The target was a macro domain-containing protein.

Target sequence: MYKNQYGLEIHLIKGDITEVEADAIVNAANSYLQHGGGVAYTIVKKGGYVIQKESDEYVEKHGPVPVGEVAVTSAGKLKAKYVIHAVGPRYGIESEDKLESAISKSLLKADELSLTSIALPAISTGIYGYPYEICARVMANVLRNYKPVTLRKVIVCLYSQDAYDVFKEVFDSILKS

Starting binder sequence: NPLKKLKKLRKKIKKLIKDGKVKKEEVKKLFKEAVKEVKEYFESHDEEEEEEYFKVINELFDLIYEAHKILAQ

Structure prediction before any mutation:
Amino acid sequence: MYKNQYGLEIHLIKGDITEVEADAIVNAANSYLQHGGGVAYTIVKKGGYVIQKESDEYVEKHGPVPVGEVAVTSAGKLKAKYVIHAVGPRYGIESEDKLESAISKSLLKADELSLTSIALPAISTGIYGYPYEICARVMANVLRNYKPVTLRKVIVCLYSQDAYDVFKEVFDSILKS
Amino acid sequence: NPLKKLKKLRKKIKKLIKDGKVKKEEVKKLFKEAVKEVKEYFESHDEEEEEEYFKVINELFDLIYEAHKILAQ
Repeated sequence: MYKNQYGLEIHLIKGDITEVEADAIVNAANSYLQHGGGVAYTIVKKGGYVIQKESDEYVEKHGPVPVGEVAVTSAGKLKAKYVIHAVGPRYGIESEDKLESAISKSLLKADELSLTSIALPAISTGIYGYPYEICARVMANVLRNYKPVTLRKVIVCLYSQDAYDVFKEVFDSILKS
Repeated sequence: NPLKKLKKLRKKIKKLIKDGKVKKEEVKKLFKEAVKEVKEYFESHDEEEEEEYFKVINELFDLIYEAHKILAQ
């Protein structure tokens, strides 16, 4: 467990983010919110099709979600009030400032919704190709400097042991000091 | 099956972008077909080839996004 200078608790866990209990769960989404694979598919499968339906309604009303931006739906049957759909960058195509934006806007959205806890995956590290080390460094720097309003706890949930080990090493370096 | 159809749509949009032939009505039709196939994937409850669906679906919609950006220029 880590804590930033503002008292925000940061927990690093290995597990399935769809089983985490938090006020919001962050999805690693594409711009059209078509949740057809990876954590996005599992979120809709476990949470219910209402998440995909609300995603479709959002895109119809607002257009696609730009890279580095977020959208909100209900969480259906998940142990959360909301899903925050964060659109991260593709490695070699969009810059890591878009990764910083996707992470920071997820936290800001949780505060806007007056939430106390949020679960984050390793955004952009699946098929979008960002190395775990880069994602961990960007995320650690965002978390270190984030001044919460209502948010008190961030749960960073990594599916694989390899991802967890990389994140732990980077978080120990950046967040323990 | 939805995976085959999604792969065909991916190939088609890649070619339209490469050839500089992105047109509003073609992208709109392709988008609607892609959304339909994702819905059929959810309804199939078939978890075989889940990682291939993951790759194809995300790449397809990223290409559709690029096509819309071209149309907005």

All structures and binding outcomes described here were computed, and none came from an assay.

The first mutant, H68Y, altered a histidine in the binder's third helix that packed against and hydrogen-bonded to target Tyr32. It was predicted to bind far worse than the starting design and was dropped. No reliable pose emerged, leaving it uncertain whether the lost histidine bond or the larger ring was responsible.

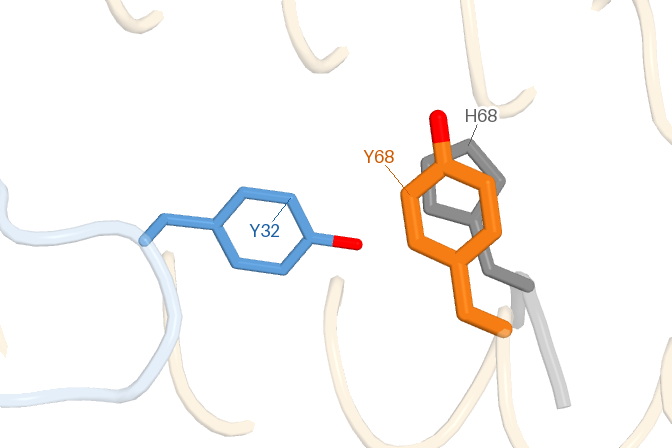
H68Y near target Tyr32, with the old side chain gray, the new one orange and target residues blue. In every panel, a dashed line is a polar contact in that particular model; the text follows the consensus of the predictions, so the two can differ.

In F42H+H45Y+I57N+I64L, binder Phe42, in the second helix, had touched target His35, Tyr41, Val44, Tyr49 and Gln52, while the loop residue His45 had no steady partner. In the third helix, binder Ile57 and Ile64 had met target Gly36 and Tyr32, respectively. The mutant showed a large gain in predicted affinity and became the best design so far. Binder His42 and Asn57 hydrogen-bonded to the backbone of target His35 and Gln34, respectively, binder Tyr45 reached target Tyr41, and Leu64 kept its predecessor's contact. Satisfying the target's loop backbone plausibly outweighed a lost salt bridge between binder Glu47 and target Lys45, although no single mutation could be credited.

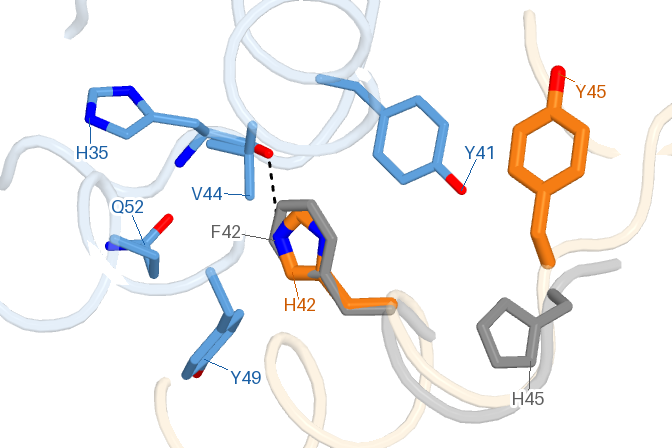
F42H and H45Y with target His35, Tyr41, Val44, Tyr49 and Gln52.

Y41W replaced the binder's Tyr41, a second-helix residue that rested on the target's own Tyr41. Against the best design so far, it was predicted to give a better binder, and it was kept. The tryptophan retained that contact, packed on target Gly36 and hydrogen-bonded to its backbone. The indole probably suited this site because it combines a broad face with an NH donor.

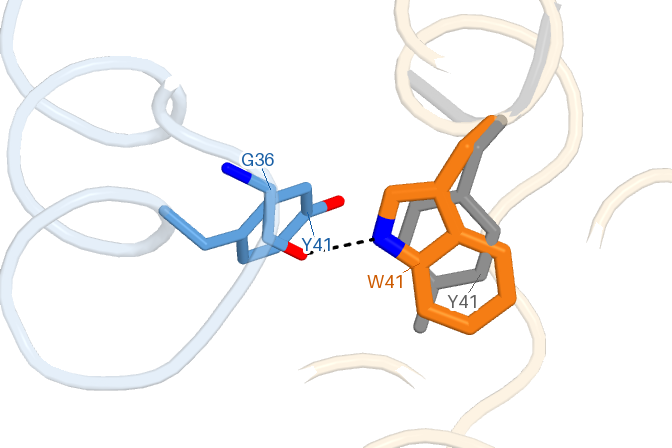
Y41W with target Gly36 and Tyr41.

H42F restored phenylalanine where binder His42 had bonded to the target's His35 backbone and touched its Tyr41, Val44 and Tyr49. The mutant was expected to bind much less tightly and was discarded. Phenylalanine kept the packing but could not form the hydrogen bond, the pose shifted, and binder Trp41 lost target Gly36. This position therefore appeared to need a polar ring.

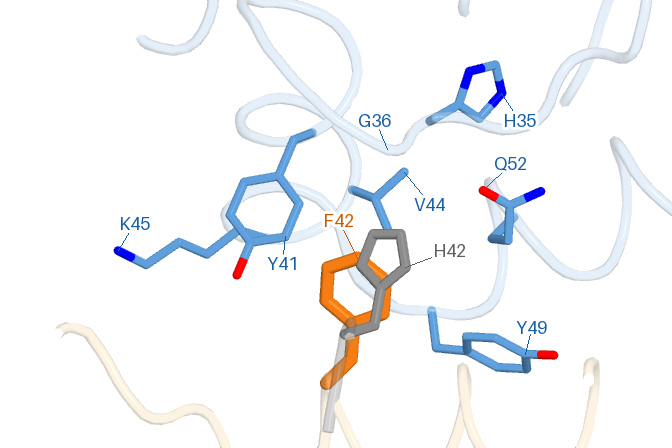
H42F with target His35, Gly36, Tyr41, Val44, Lys45, Tyr49 and Gln52.

Y45L+E66D changed binder Tyr45, which lay on target Tyr41, and third-helix Glu66, which formed a salt bridge with target Arg90 near the like-charged Glu94. The pair worsened predicted binding and was not retained. Aspartate preserved the salt bridge, whereas leucine found no steady partner. Lost aromatic packing was a plausible cause, though the mutations were not separated.

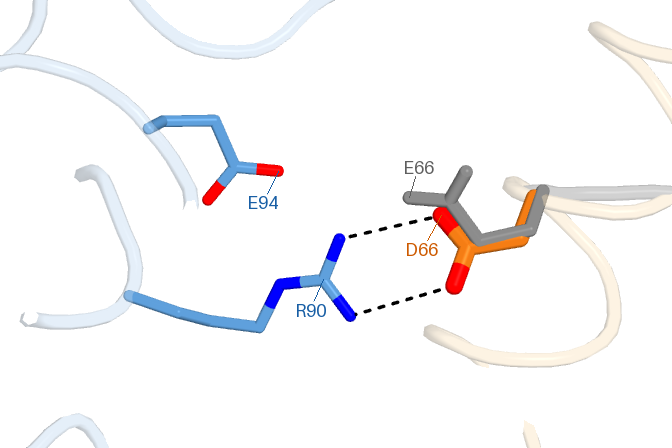
E66D with target Arg90 and Glu94.

In F54A+H68Y, binder Phe54, in the third helix, had covered target Gly37, Gly38 and Ile127, and binder His68 by now lay on target Pro64. The mutant gained predicted affinity and was carried forward. Binder Ala54 touched only target Gly37, Tyr68 stayed on target Pro64, and Asn58 gained target Tyr128. A smaller side chain may have let the helix settle against the glycine-rich loop. H68Y was perhaps tolerated this time because the histidine had already lost its bond to target Tyr32.

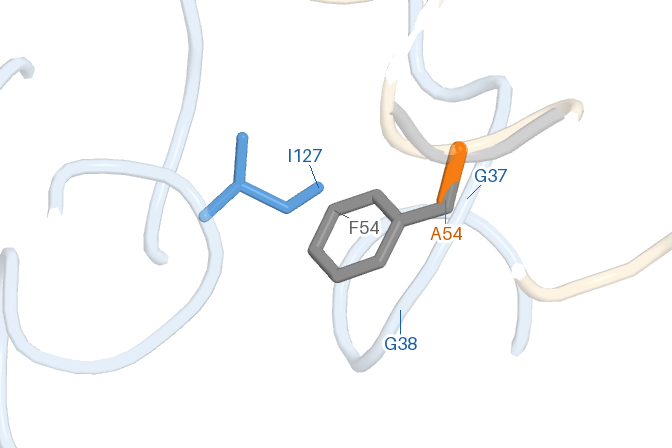
F54A with target Gly37, Gly38 and Ile127.

V35K+Y53F altered binder Val35 in the second helix and Tyr53 in the third, which touched target Gln34 and Gly36, respectively. It was predicted to bind better than the best design so far, which it replaced. Both new residues kept these partners, while binder Asn57 lost its packing on target Gly36. The contacts did not explain the gain.

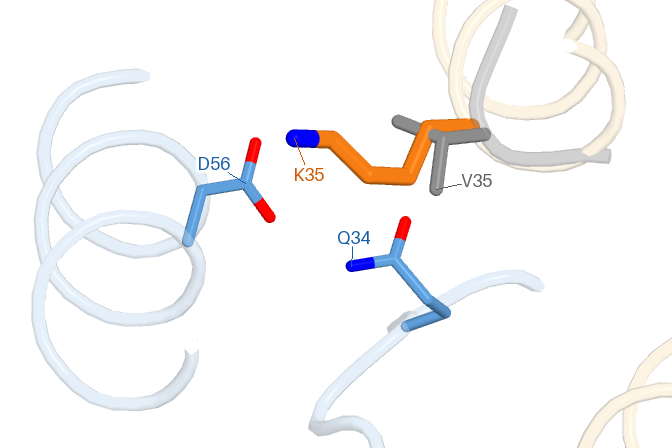
V35K with target Gln34 and Asp56.

Y45H+A54G changed binder Tyr45 and Ala54, which rested on target Tyr41 and Gly37, respectively. The mutant was expected to bind about as well as the best design so far and was not adopted. Histidine held the tyrosine's contact, and glycine only grazed the target. A different ring at binder position 45 and minimal bulk at 54 thus seemed acceptable together.

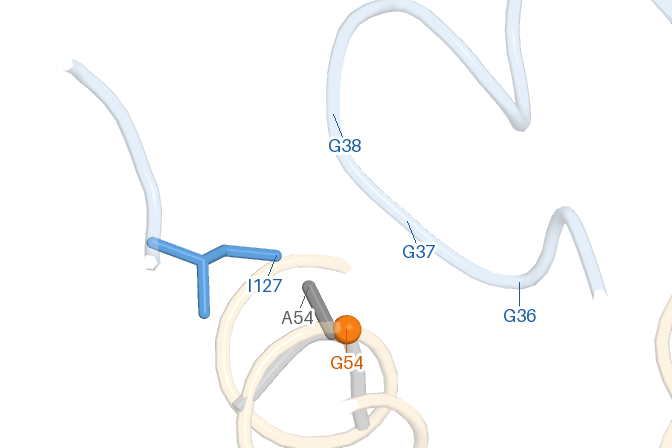
A54G with target Gly36, Gly37, Gly38 and Ile127.

K39N+N57G replaced binder Lys39, which brushed target Tyr49 from the second helix, and Asn57, which bonded to the target's Gln34 backbone. It greatly worsened predicted binding and was rejected. Binder Asn39 gained a hydrogen bond to target Tyr49, but Gly57 made no steady contact, and binder His42 and Asn58 lost packing. The missing backbone bond, along with glycine's tendency to destabilize helices, probably outweighed the new bond.

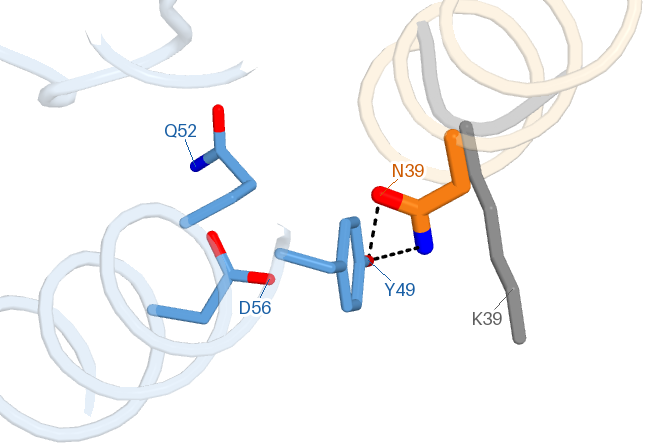
K39N with target Tyr49, Gln52 and Asp56.

K39V+L64E+Y68V changed binder Lys39, Leu64 and Tyr68, which respectively grazed target Tyr49, packed on Tyr32 and packed on Pro64. The computed result was a large loss of affinity, and the mutant was dropped. It gave no dependable pose. A charge against the target's Tyr32 ring may have been costly, as may two valines, which favor helices poorly.

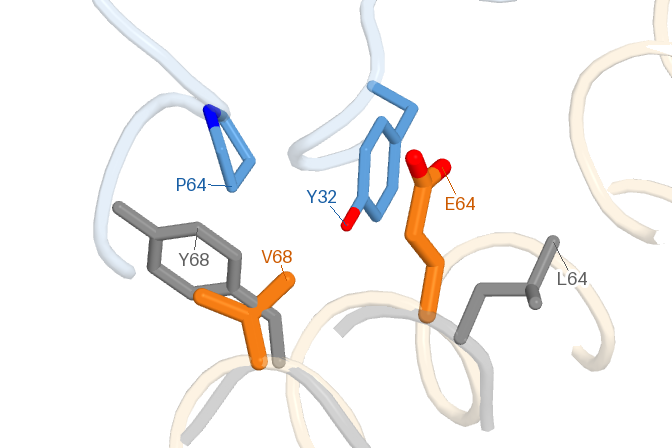
Y68V and L64E, overlaid on the earlier design's pose, with target Tyr32 and Pro64.

In F31L+E50A+N58A, binder Phe31, in the second helix, had packed on target Tyr32, and Glu50 had no steady partner. Binder Asn58 had bonded to target Asn30 and touched Ile127 and Tyr128. The combination was predicted to make a better binder and became the best design so far. Binder Leu31 kept target Tyr32, Ala50 stayed uninvolved, and Ala58 held only target Ile127. The lost hydrogen bond was apparently dispensable. The contacts offered no reason for the gain, though two alanines may have steadied the third helix.

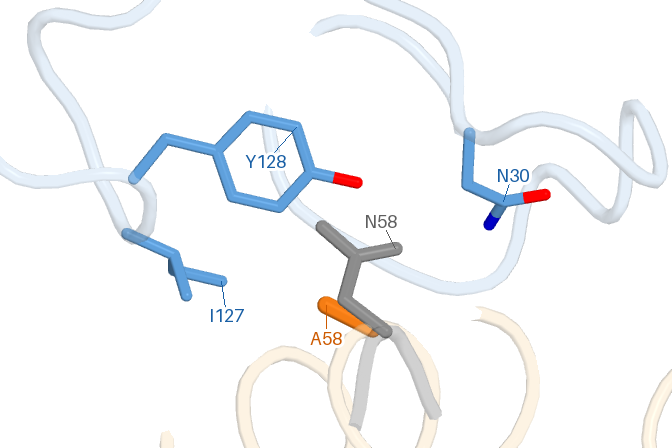
N58A with target Asn30, Ile127 and Tyr128.

F53K+K55S+E66S replaced three third-helix binder residues: Phe53 on target Gly36, Lys55 grazing target Ile127, and Glu66 paired with target Arg90. The mutant was expected to bind less tightly and was set aside. Binder Lys53 and Ser55 made only glancing contacts, the salt bridge disappeared, and binder Trp41 lost its backbone bond. Any of these losses could have contributed.

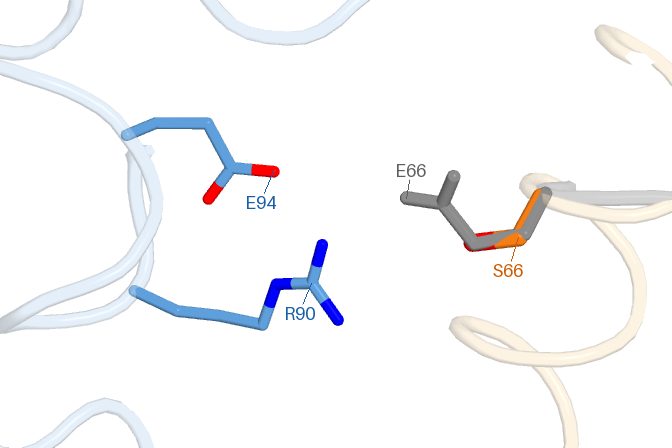
E66S with target Arg90 and Glu94.

H42G+Y45M+F61G+Y65L exchanged four binder rings. His42 had bonded to the target's His35 backbone, and Tyr45 had covered target Tyr41. In the third helix, Phe61 had met target Tyr32 and Gln34, and Tyr65 had met target Ser31, Tyr32 and Pro64. Predicted binding worsened greatly, and the mutant was discarded. No credible pose was obtained, presumably because so much of the interface was removed at once.

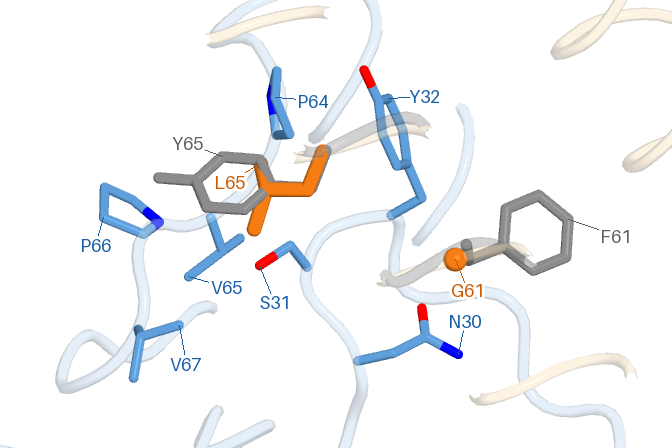
Y65L and F61G, overlaid on the earlier design's pose, with target Asn30, Ser31, Tyr32 and Pro64 to Val67.

A54Q+F61G altered binder Ala54, on target Gly37, and Phe61, on target Tyr32 and Gln34. It showed a large loss of predicted affinity and was not kept. Binder Gln54 added a contact with target Ile127, but Gly61 scarcely reached target Tyr32, and binder Lys35 and Asp62 lost packing. The gap left by the ring was a likely cause, though a contribution from glutamine could not be excluded.

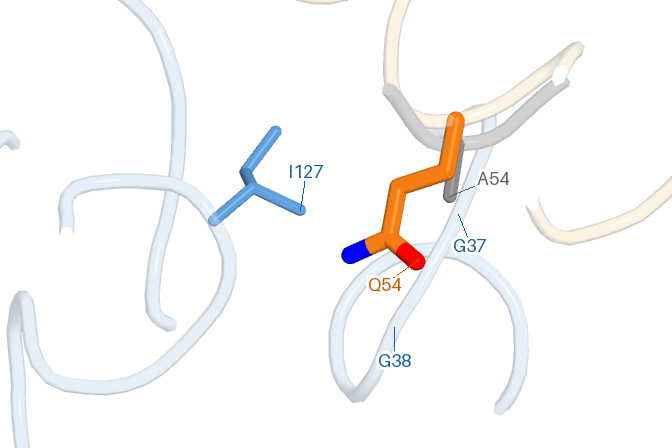
A54Q with target Gly37, Gly38 and Ile127.

F61E changed only binder Phe61, the ring lying against target Tyr32 and Gln34. It was predicted to leave a far poorer binder and was rejected. Glutamate touched target Asn30 and Gln34 but lost Tyr32. Together with the glycine mutants, this suggested a need for a large nonpolar side chain against that tyrosine.

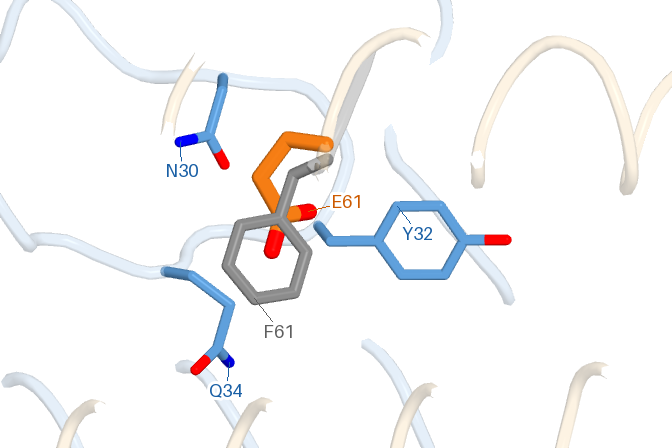
F61E with target Asn30, Tyr32 and Gln34.

W41N+L64Y replaced binder Trp41, which bonded to the target's Gly36 backbone and covered its Gly36 and Tyr41, and binder Leu64, which met target Tyr32. The mutant was expected to bind much less tightly and was dropped. Its pose could not be established. Asparagine may have been too short to substitute for the indole, or tyrosine too bulky for the leucine's place.

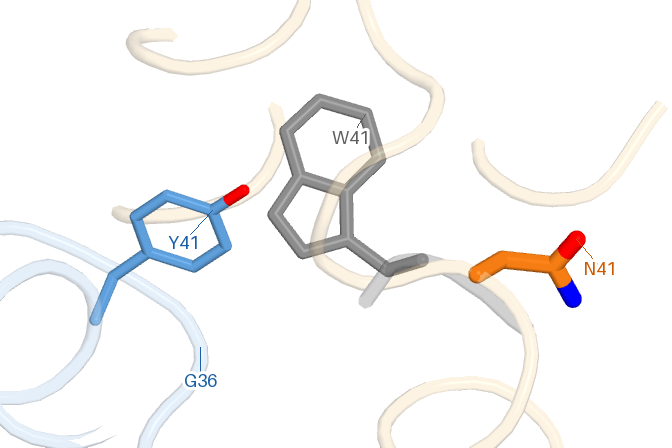
W41N, overlaid on the earlier design's pose, with target Gly36 and Tyr41.

L31K+Y45R+D62E+Y68F changed binder Leu31, Tyr45 and Tyr68, which packed on target Tyr32, Tyr41 and Pro64, respectively. It also changed binder Asp62, which touched target Arg90 and hydrogen-bonded to Tyr128. Predicted binding worsened sharply, and the mutant was not retained. The pose shifted, with binder Lys31 pairing with target Glu60, Glu62 moving to target Tyr32, Arg45 grazing target Lys45, and Phe68 lacking a steady partner. Placing charges at two packing positions may have driven the displacement.

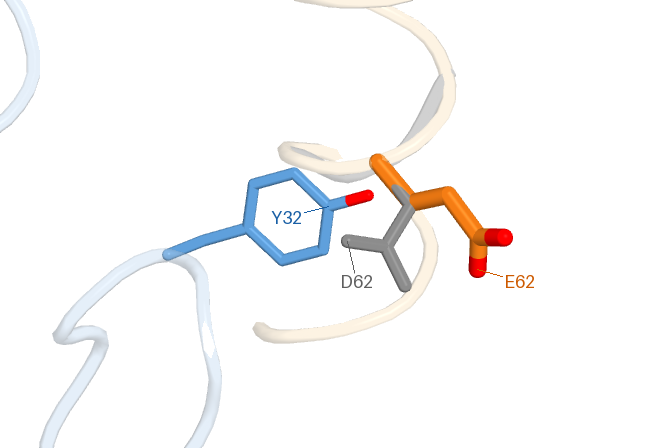
D62E with target Tyr32, the old binder overlaid on the new pose.

The best design overall was the one that incorporated F31L+E50A+N58A, and it was predicted to bind far better than the start. It also carried F42H+H45Y+I57N+I64L, Y41W, F54A+H68Y and V35K+Y53F.

Final binder sequence: NPLKKLKKLRKKIKKLIKDGKVKKEEVKKLLKEAKKEVKEWHESYDEEEAEEFAKVNAELFDLLYEAYKILAQ

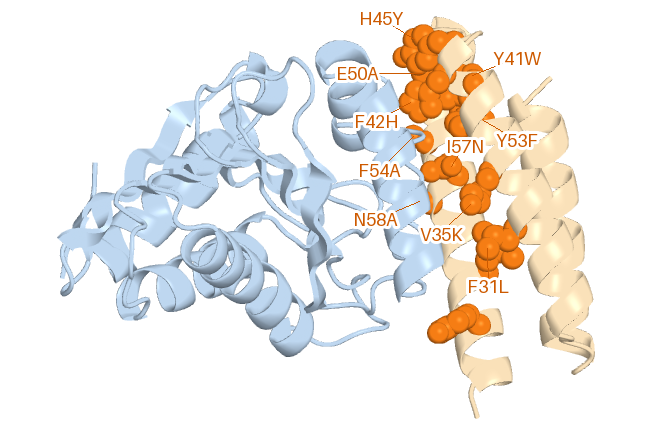
The final complex, with the target pale blue, the binder pale orange and side chains that differ from the start as orange spheres.

The predictions favored a binder that hydrogen-bonded to the backbone of the target's Gln34 to Gly36 loop, using tryptophan at binder position 41, histidine at 42 and asparagine at 57. They also favored covering target Tyr32 with a nonpolar cluster, built on binder Phe61 and completed by Leu31, Leu64 and Tyr65. The evidence was most direct for binder positions 41, 42 and 61, which were each mutated alone.

Combined mutants gave weaker support for a ring at binder position 45 against target Tyr41, a ring at 53 against target Gly36, and small residues at 54 and 58 facing target Gly37 and Ile127. At the edge, the favored design kept binder Asp62 bonded to target Tyr128 and an acid at 66 paired with target Arg90. The predictions argued against charges in the nonpolar cluster, glycine in place of the anchoring side chains, and a purely hydrophobic ring at binder position 42.